# Nanobody variants against a Smr/MutS family protein

Target, a Smr/MutS family protein from a Chitinophagaceae bacterium: MGKIKIDLHDIYNNSRAIESVLQQAFNDAIAKKIKEIEIIPGKGSGQLKKKVQRFLQRPDIKKQYHRIENDAKNFGRLFVYFKF

Starting nanobody, numbered sequentially along the chain: QVQLQESGGGLVQAGGSLRLSCAASGHTSSISAMGWFRQAPGKEREFVGAIRLFDGSTSYADSVKDRFTISRDNAKNTVYLEMNNLKPEDTAVYYCAALRTYVWNLGRPERYDYWGQGTQVTVSS

In silico complex, binder last:
Amino acid sequence: MGKIKIDLHDIYNNSRAIESVLQQAFNDAIAKKIKEIEIIPGKGSGQLKKKVQRFLQRPDIKKQYHRIENDAKNFGRLFVYFKF
Amino acid sequence: QVQLQESGGGLVQAGGSLRLSCAASGHTSSISAMGWFRQAPGKEREFVGAIRLFDGSTSYADSVKDRFTISRDNAKNTVYLEMNNLKPEDTAVYYCAALRTYVWNLGRPERYDYWGQGTQVTVSS
Repeated sequence: MGKIKIDLHDIYNNSRAIESVLQQAFNDAIAKKIKEIEIIPGKGSGQLKKKVQRFLQRPDIKKQYHRIENDAKNFGRLFVYFKF
Repeated sequence: QVQLQESGGGLVQAGGSLRLSCAASGHTSSISAMGWFRQAPGKEREFVGAIRLFDGSTSYADSVKDRFTISRDNAKNTVYLEMNNLKPEDTAVYYCAALRTYVWNLGRPERYDYWGQGTQVTVSS
């Protein structure tokens, strides 16, 4: 069933906004049992990608998902998969 | 496929109130936020306000802040726009829109995936 898409391109310099959007999407995915989140950090956004990875490594977040895939060829997109 | 249907538009005198409804049907579980936009003749479509469906948080354009309130009824998949102290400059076609992608700025119409057909609100002096 569906997937959640997160577009962070416009907020890469604002850690609080990034974390808020990510948290909202994770909470919604869990509540609706959505199995996949696609995170679009934008091409050349290494600092944004580091902030996303930091969020994903939080112990409370890490417990929520099953695995992550990184598609560096496609603008560095990250895919988060859940197991319900 | 999400369908949106606005209702509640009409003619009202300045200073009056009106409540718009937007009923969503179809695959509504994929919606992250719902927004209200408006367009007056000869103008570009402008953001009025939006609500994030997971926690109910709202945001509004400065021009309507403190006069308009957005609320929801999750059981009916319906979002409301309560418009108070209406002014002639509020006259427009009001559109409901739905967004699947999680974004920070809810005020960008190009981000919205589904749109209603609009409902006319006319505020007479």

Every structure and binding outcome described here was computed, and none was measured.

## CDR2 and the flanks of CDR3

The first variant changed R to E at position 52, in CDR2, and its predicted binding was weaker than that of the starting design. R52 had rested against the target's helix residue Q24, whereas the variant could not be placed reliably on the target. A shorter, negative side chain may have been ill suited to a helix that also carries the acidic D28.

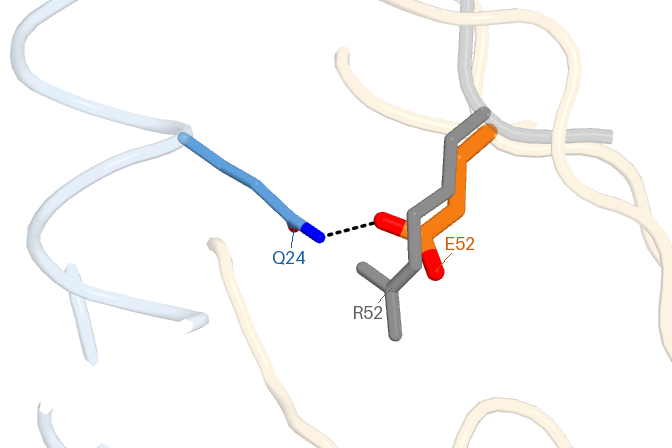
R to E at position 52 beside target Q24, with the old side chain in gray, the new one in orange and target residues in blue. Throughout, dashed lines are the polar contacts of just the one model drawn; the discussion ignores those that don't recur across predictions.

After R to N at position 100, in CDR3, modelled binding was about unchanged. The arginine had only grazed target K5 and the asparagine made no lasting contact, so there was probably little to lose. R100 stayed.

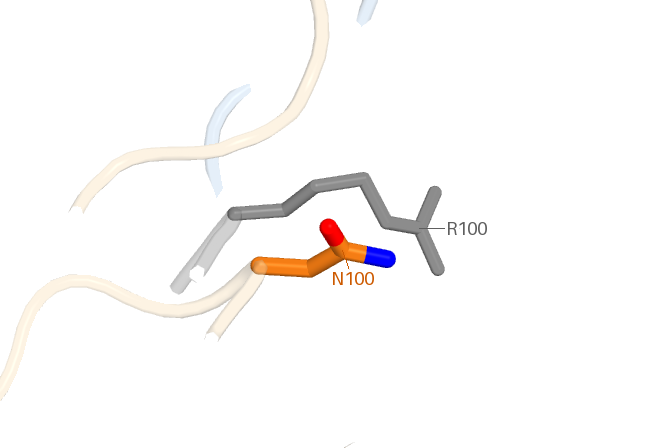
R to N at position 100, with no target residue near enough to be drawn.

The expected effect on affinity of R to N at position 111, also in CDR3, was negligible. This was despite the loss of the arginine's salt bridges to target D7 and D10, with no steady contact in their place. Exposed charge pairs often gain little over being solvated, which may have applied here. The starting design remained the running best.

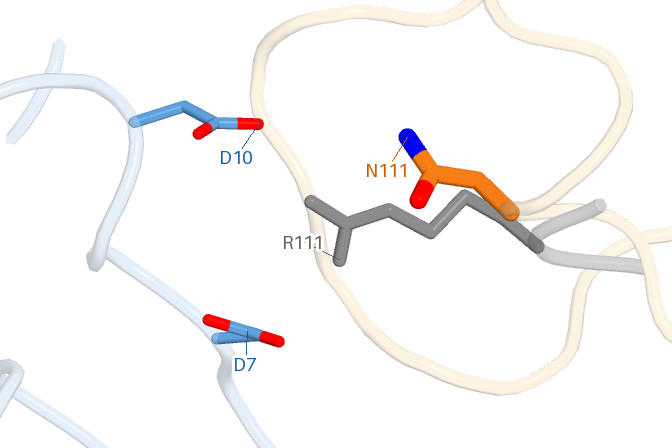
R to N at position 111, with target D7 and D10.

## CDR3 along the target strand

Introducing Y to H at position 102 greatly raised the predicted affinity. The tyrosine had lain between the target's strand and helix, touching I4, I6, Q24, A25 and D28. Histidine gave up I4 and Q24 but kept the other packing, the hydrogen bond to D28 and the backbone pairing with target K5 and D7. Since it gained no new partner, the smaller polar ring may simply have fitted this space with less strain. This variant became the running best.

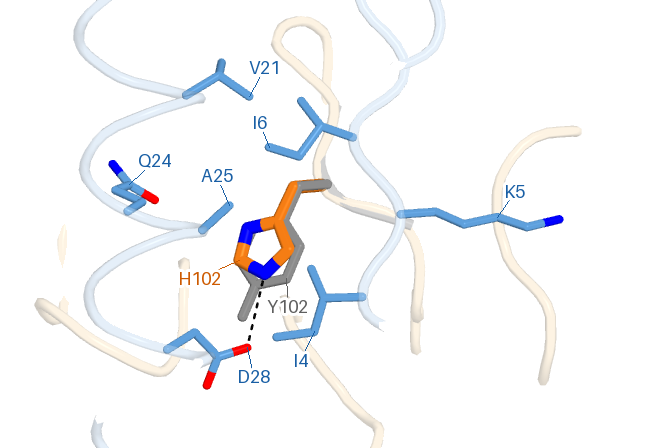
Y to H at position 102, among target I4, K5, I6, V21, Q24, A25 and D28.

With K in place of R at position 111, the nanobody performed worse in the prediction than the running best. Lysine kept the salt bridge to target D7 but not to D10, and binder R108 also lost its packing on D10. Asparagine had shed both bridges without penalty before H102 was introduced, so the lost bridge alone was an incomplete explanation. R111 was retained.

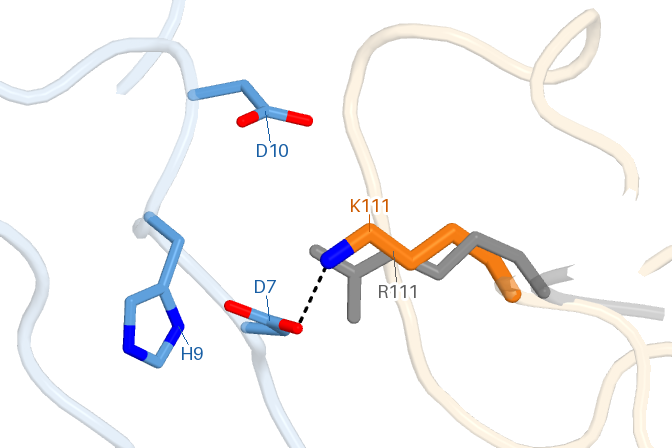
R to K at position 111, near target D7, H9 and D10.

## The helix face and the tip of CDR3

Computed binding strength for F to Y at position 54, in CDR2, seemed level with the running best. Both rings lay against N27 and D28 on the target helix, and tyrosine also reached target A31. The extra reach brought no evident benefit, and the mutation was not kept.

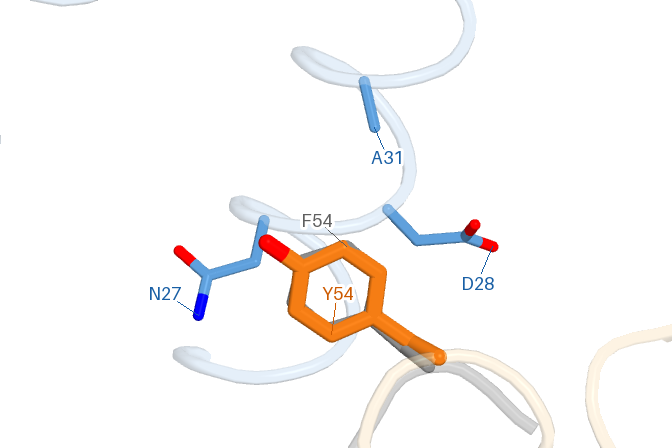
F to Y at position 54, with target N27, D28 and A31.

Predicted binding after V to T at position 103, in CDR3, was sharply reduced. Valine had only brushed target D7 and V21, while threonine formed a hydrogen bond to the backbone of D7. The two residues are similar in shape, so the new bond may have failed to repay the cost of taking a hydroxyl out of water, or may have distorted the loop. V103 stayed.

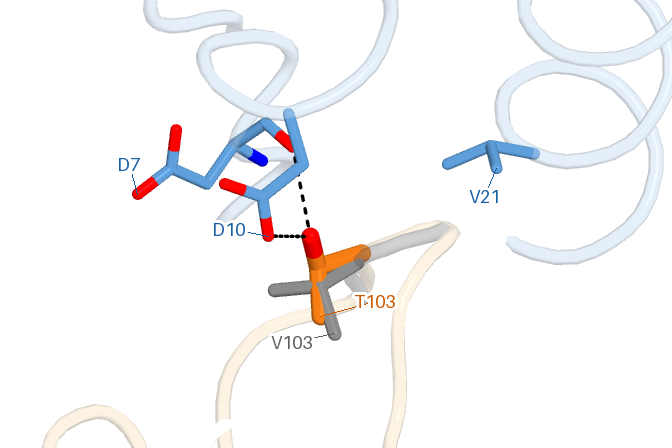
V to T at position 103, with target D7, D10 and V21.

The modelled effect on affinity of W to I at position 104, in CDR3, was strongly detrimental. Tryptophan had covered target I11, A17, S20 and V21. Isoleucine kept I11 and V21 but traded A17 and S20 for L8 and I18, and binder R52 came away from target Q24. A branched side chain, reaching a different part of this hydrophobic patch than the flat ring had, may have shifted the whole nanobody. The running best kept W104.

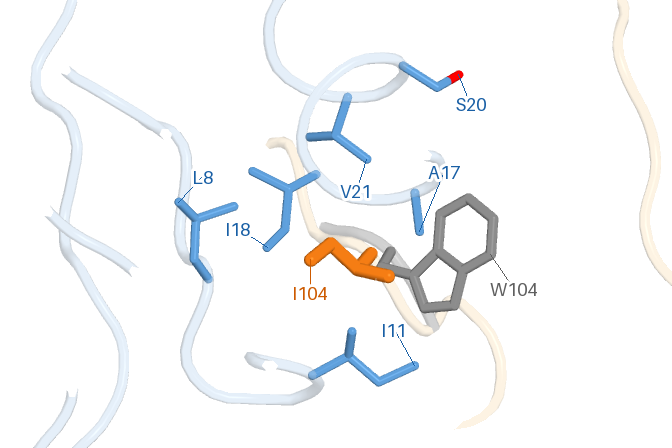
W to I at position 104, among target L8, I11, A17, I18, S20 and V21.

## Contacts across the CDRs

Introducing I to V at position 31 in CDR1, together with D to N at position 55 and S to F at position 57 in CDR2, lowered the predicted affinity. V31 made a backbone hydrogen bond to target K32, which I31 had only skimmed. N55 remained as marginal to target Q24 as the aspartate had been, and F57 lost the serine's faint contact with it. Binder R108 also stopped packing on target D10. The decline could not be assigned to any one mutation, and none was carried forward.

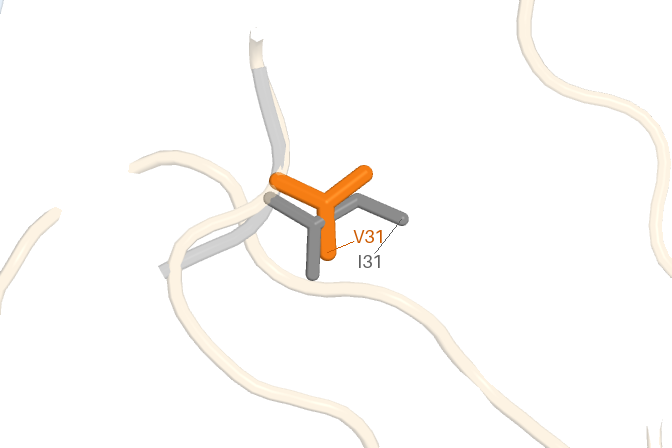
I to V at position 31, with no target residue close enough to be shown.

The form with T to I at position 101, in CDR3, was predicted to bind less well than the running best. Threonine had lain along K5, I6 and D7 of the target strand. Isoleucine lost I6, although the neighbouring binder H102 gained target I4. A small polar side chain probably suited the charged K5 and D7 better than a larger hydrocarbon did, and T101 was kept.

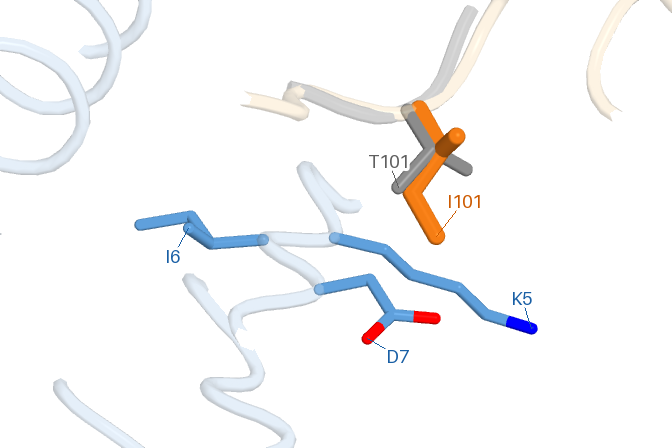
T to I at position 101, along target K5, I6 and D7.

For the variant combining S to Y at position 29 in CDR1, T to Y at position 101 and H to Y at position 102, computed binding strength seemed far below the running best. No dependable binding arrangement emerged. The original residues had supplied a backbone hydrogen bond to target K32, packing along the strand and the hydrogen bond to target D28. Tyrosine had already proved less favorable at 102, and the other large rings may have added crowding. The set was dropped.

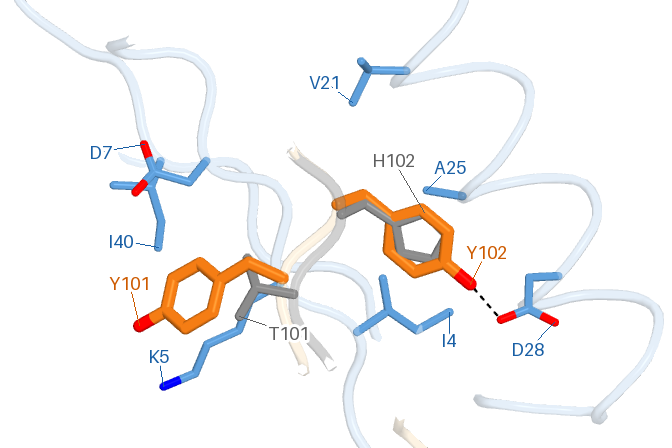
H to Y at position 102 and T to Y at position 101, with target residues including I4, K5, D7, A25 and D28.

After F to S at position 54, H to V at position 102 and V to K at position 103, predicted binding was greatly reduced. The variant had no trustworthy placement, so its contacts could not be read. Serine offered little surface for target N27 and D28, valine could not reproduce the histidine's hydrogen bond to D28, and lysine put a charge near target V21. Any of these could have contributed, and all were discarded.

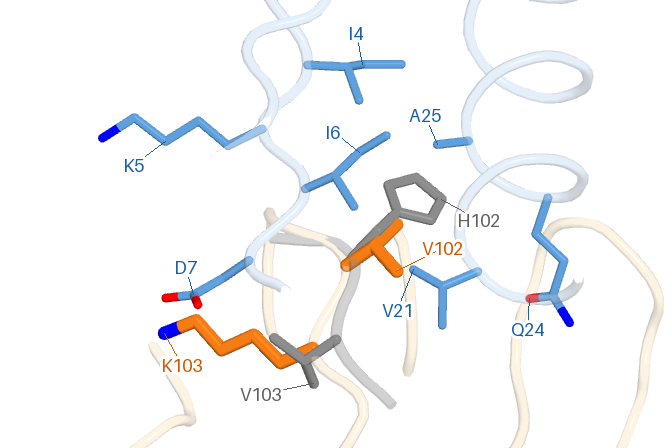
H to V at position 102 and V to K at position 103, overlaid on the earlier design's pose, with target residues including K5, D7, V21 and A25.

The expected effect on affinity of T to I at position 28 and S to L at position 30, both in CDR1, together with W to Y at position 104, was beneficial. Position 28 had no stable target contact before or after. L30 packed against the target's loop residues G2 and I34, where serine had made no steady contact. Y104 gave up target S20 but still covered I11, A17 and V21. The new hydrophobic contact was a plausible source of the gain, though no variant isolated it. All three mutations entered the running best.

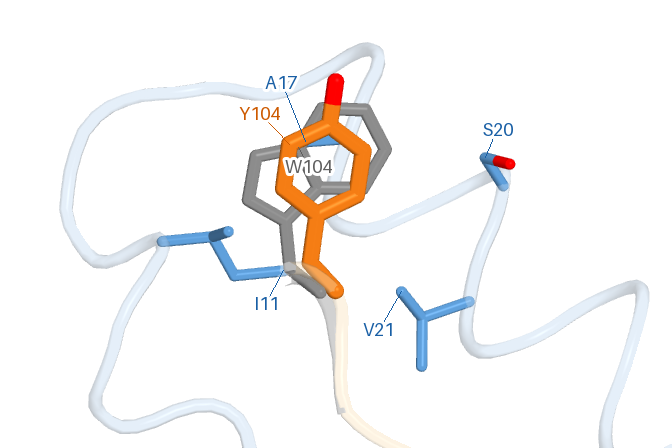
W to Y at position 104, with target I11, A17, S20 and V21.

## Around the helix and the adjoining loop

Introducing F to V at position 54 raised the predicted affinity. In the running best, phenylalanine had touched target N27, D28 and A31. Valine kept N27 and D28 and exchanged A31 for Q24, while binder I31 gained a backbone hydrogen bond to target K32. The compact side chain may have let CDR2 and CDR1 settle more closely on the helix, and it was carried forward.

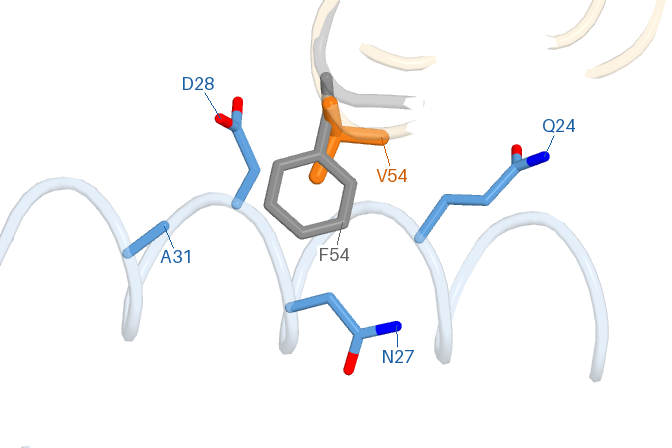
F to V at position 54, against target Q24, N27, D28 and A31.

A form with three CDR3 mutations, Y to H at position 104, N to H at position 105 and R to S at position 108, was modelled as binding worse than the running best. H104 held target I11 and A17 but no longer reached V21. H105 brushed target D10, as the asparagine had, and also I11, while S108 lost the arginine's light touch on D10. Poorer coverage of the hydrophobic patch was one possible cause, but the effects were not separable and the set was left behind.

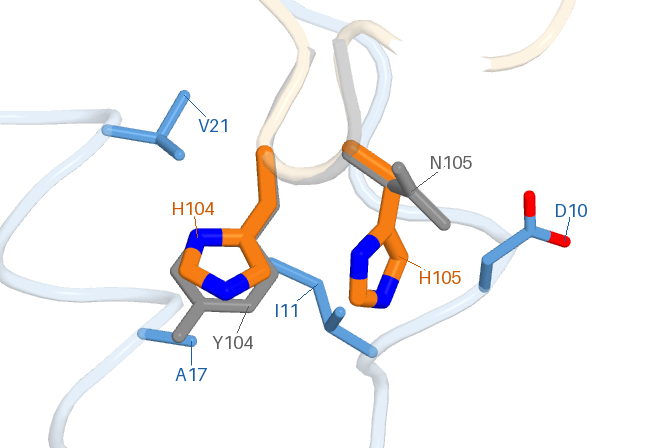
Y to H at position 104 and N to H at position 105, with target D10, I11, A17 and V21.

Computed binding strength for D to T at position 55 seemed much lower than for the running best. Aspartate had only grazed target Q24, and threonine made no consistent contact. However, the adjacent binder V54 lost its packing on target Q24 and N27. This suggested that D55 mattered by shaping CDR2, perhaps through a turn that accommodates a branched residue poorly. D55 was retained.

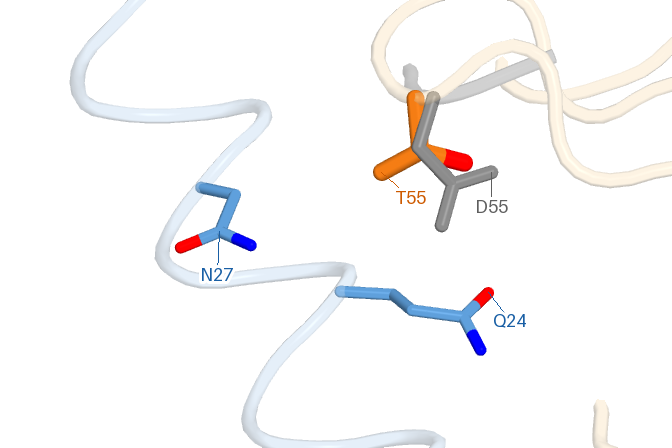
D to T at position 55, near target Q24 and N27.

After I to Y at position 31, R to T at position 52 and V to N at position 103, predicted binding fell steeply, and no convincing complex was obtained. I31 had bonded to target K32 through its backbone, R52 had both packed on and hydrogen bonded to target Q24, and V103 had lightly touched target D7 and V21. The result agreed with the earlier single mutations at 52 and 103, without showing which change mattered most. None was adopted.

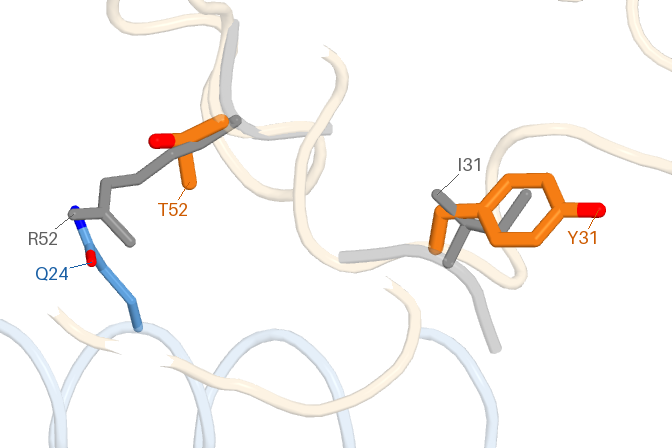
R to T at position 52 and I to Y at position 31, overlaid on the earlier design's pose, with target Q24.

## What the target wants from a binder

The best design overall carried I28, L30, V54, H102 and Y104 in place of the starting residues. Its interface was modelled with confidence, and it was predicted to bind far better than the starting nanobody.

Its sequence: QVQLQESGGGLVQAGGSLRLSCAASGHISLISAMGWFRQAPGKEREFVGAIRLVDGSTSYADSVKDRFTISRDNAKNTVYLEMNNLKPEDTAVYYCAALRTHVYNLGRPERYDYWGQGTQVTVSS

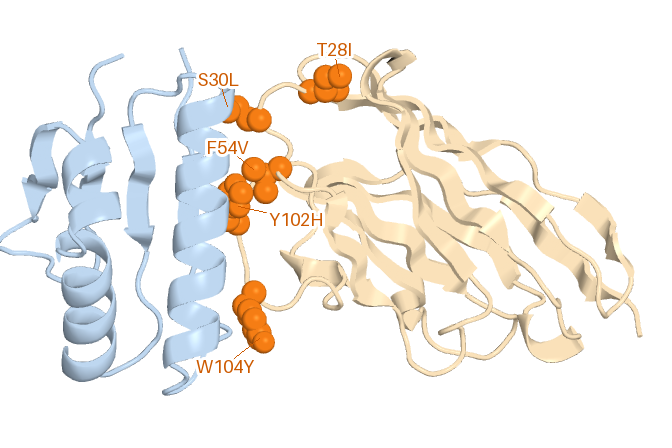
The whole final complex, with the target in pale blue, the binder in pale orange and the side chains that differ from the start as orange spheres.

The predictions favored a CDR3 that paired its backbone with target K5 and D7. Within it, they preferred a small polar threonine at 101, a histidine at 102 bonding to target D28, a nonpolar valine at 103 and a large aromatic ring at 104 covering target I11, A17 and V21.

On the target helix, they favored arginine at binder position 52 against Q24, a compact hydrophobe at 54 and aspartate at 55, apparently to support the loop. CDR1 held target K32 through the backbone at 29 and 31, and leucine at 30 covered target G2 and I34, although its separate benefit was untested. Binder R111 paired with target D7, but its salt bridges had been dispensable in the starting design.

The predictions argued against a negative charge at 52, threonine at 55, larger side chains at 101, polar ones at 103, isoleucine at 104 and lysine at 111. An added contact or hydrogen bond did not guarantee better predicted binding, and residues that scarcely met the target could still be costly to replace.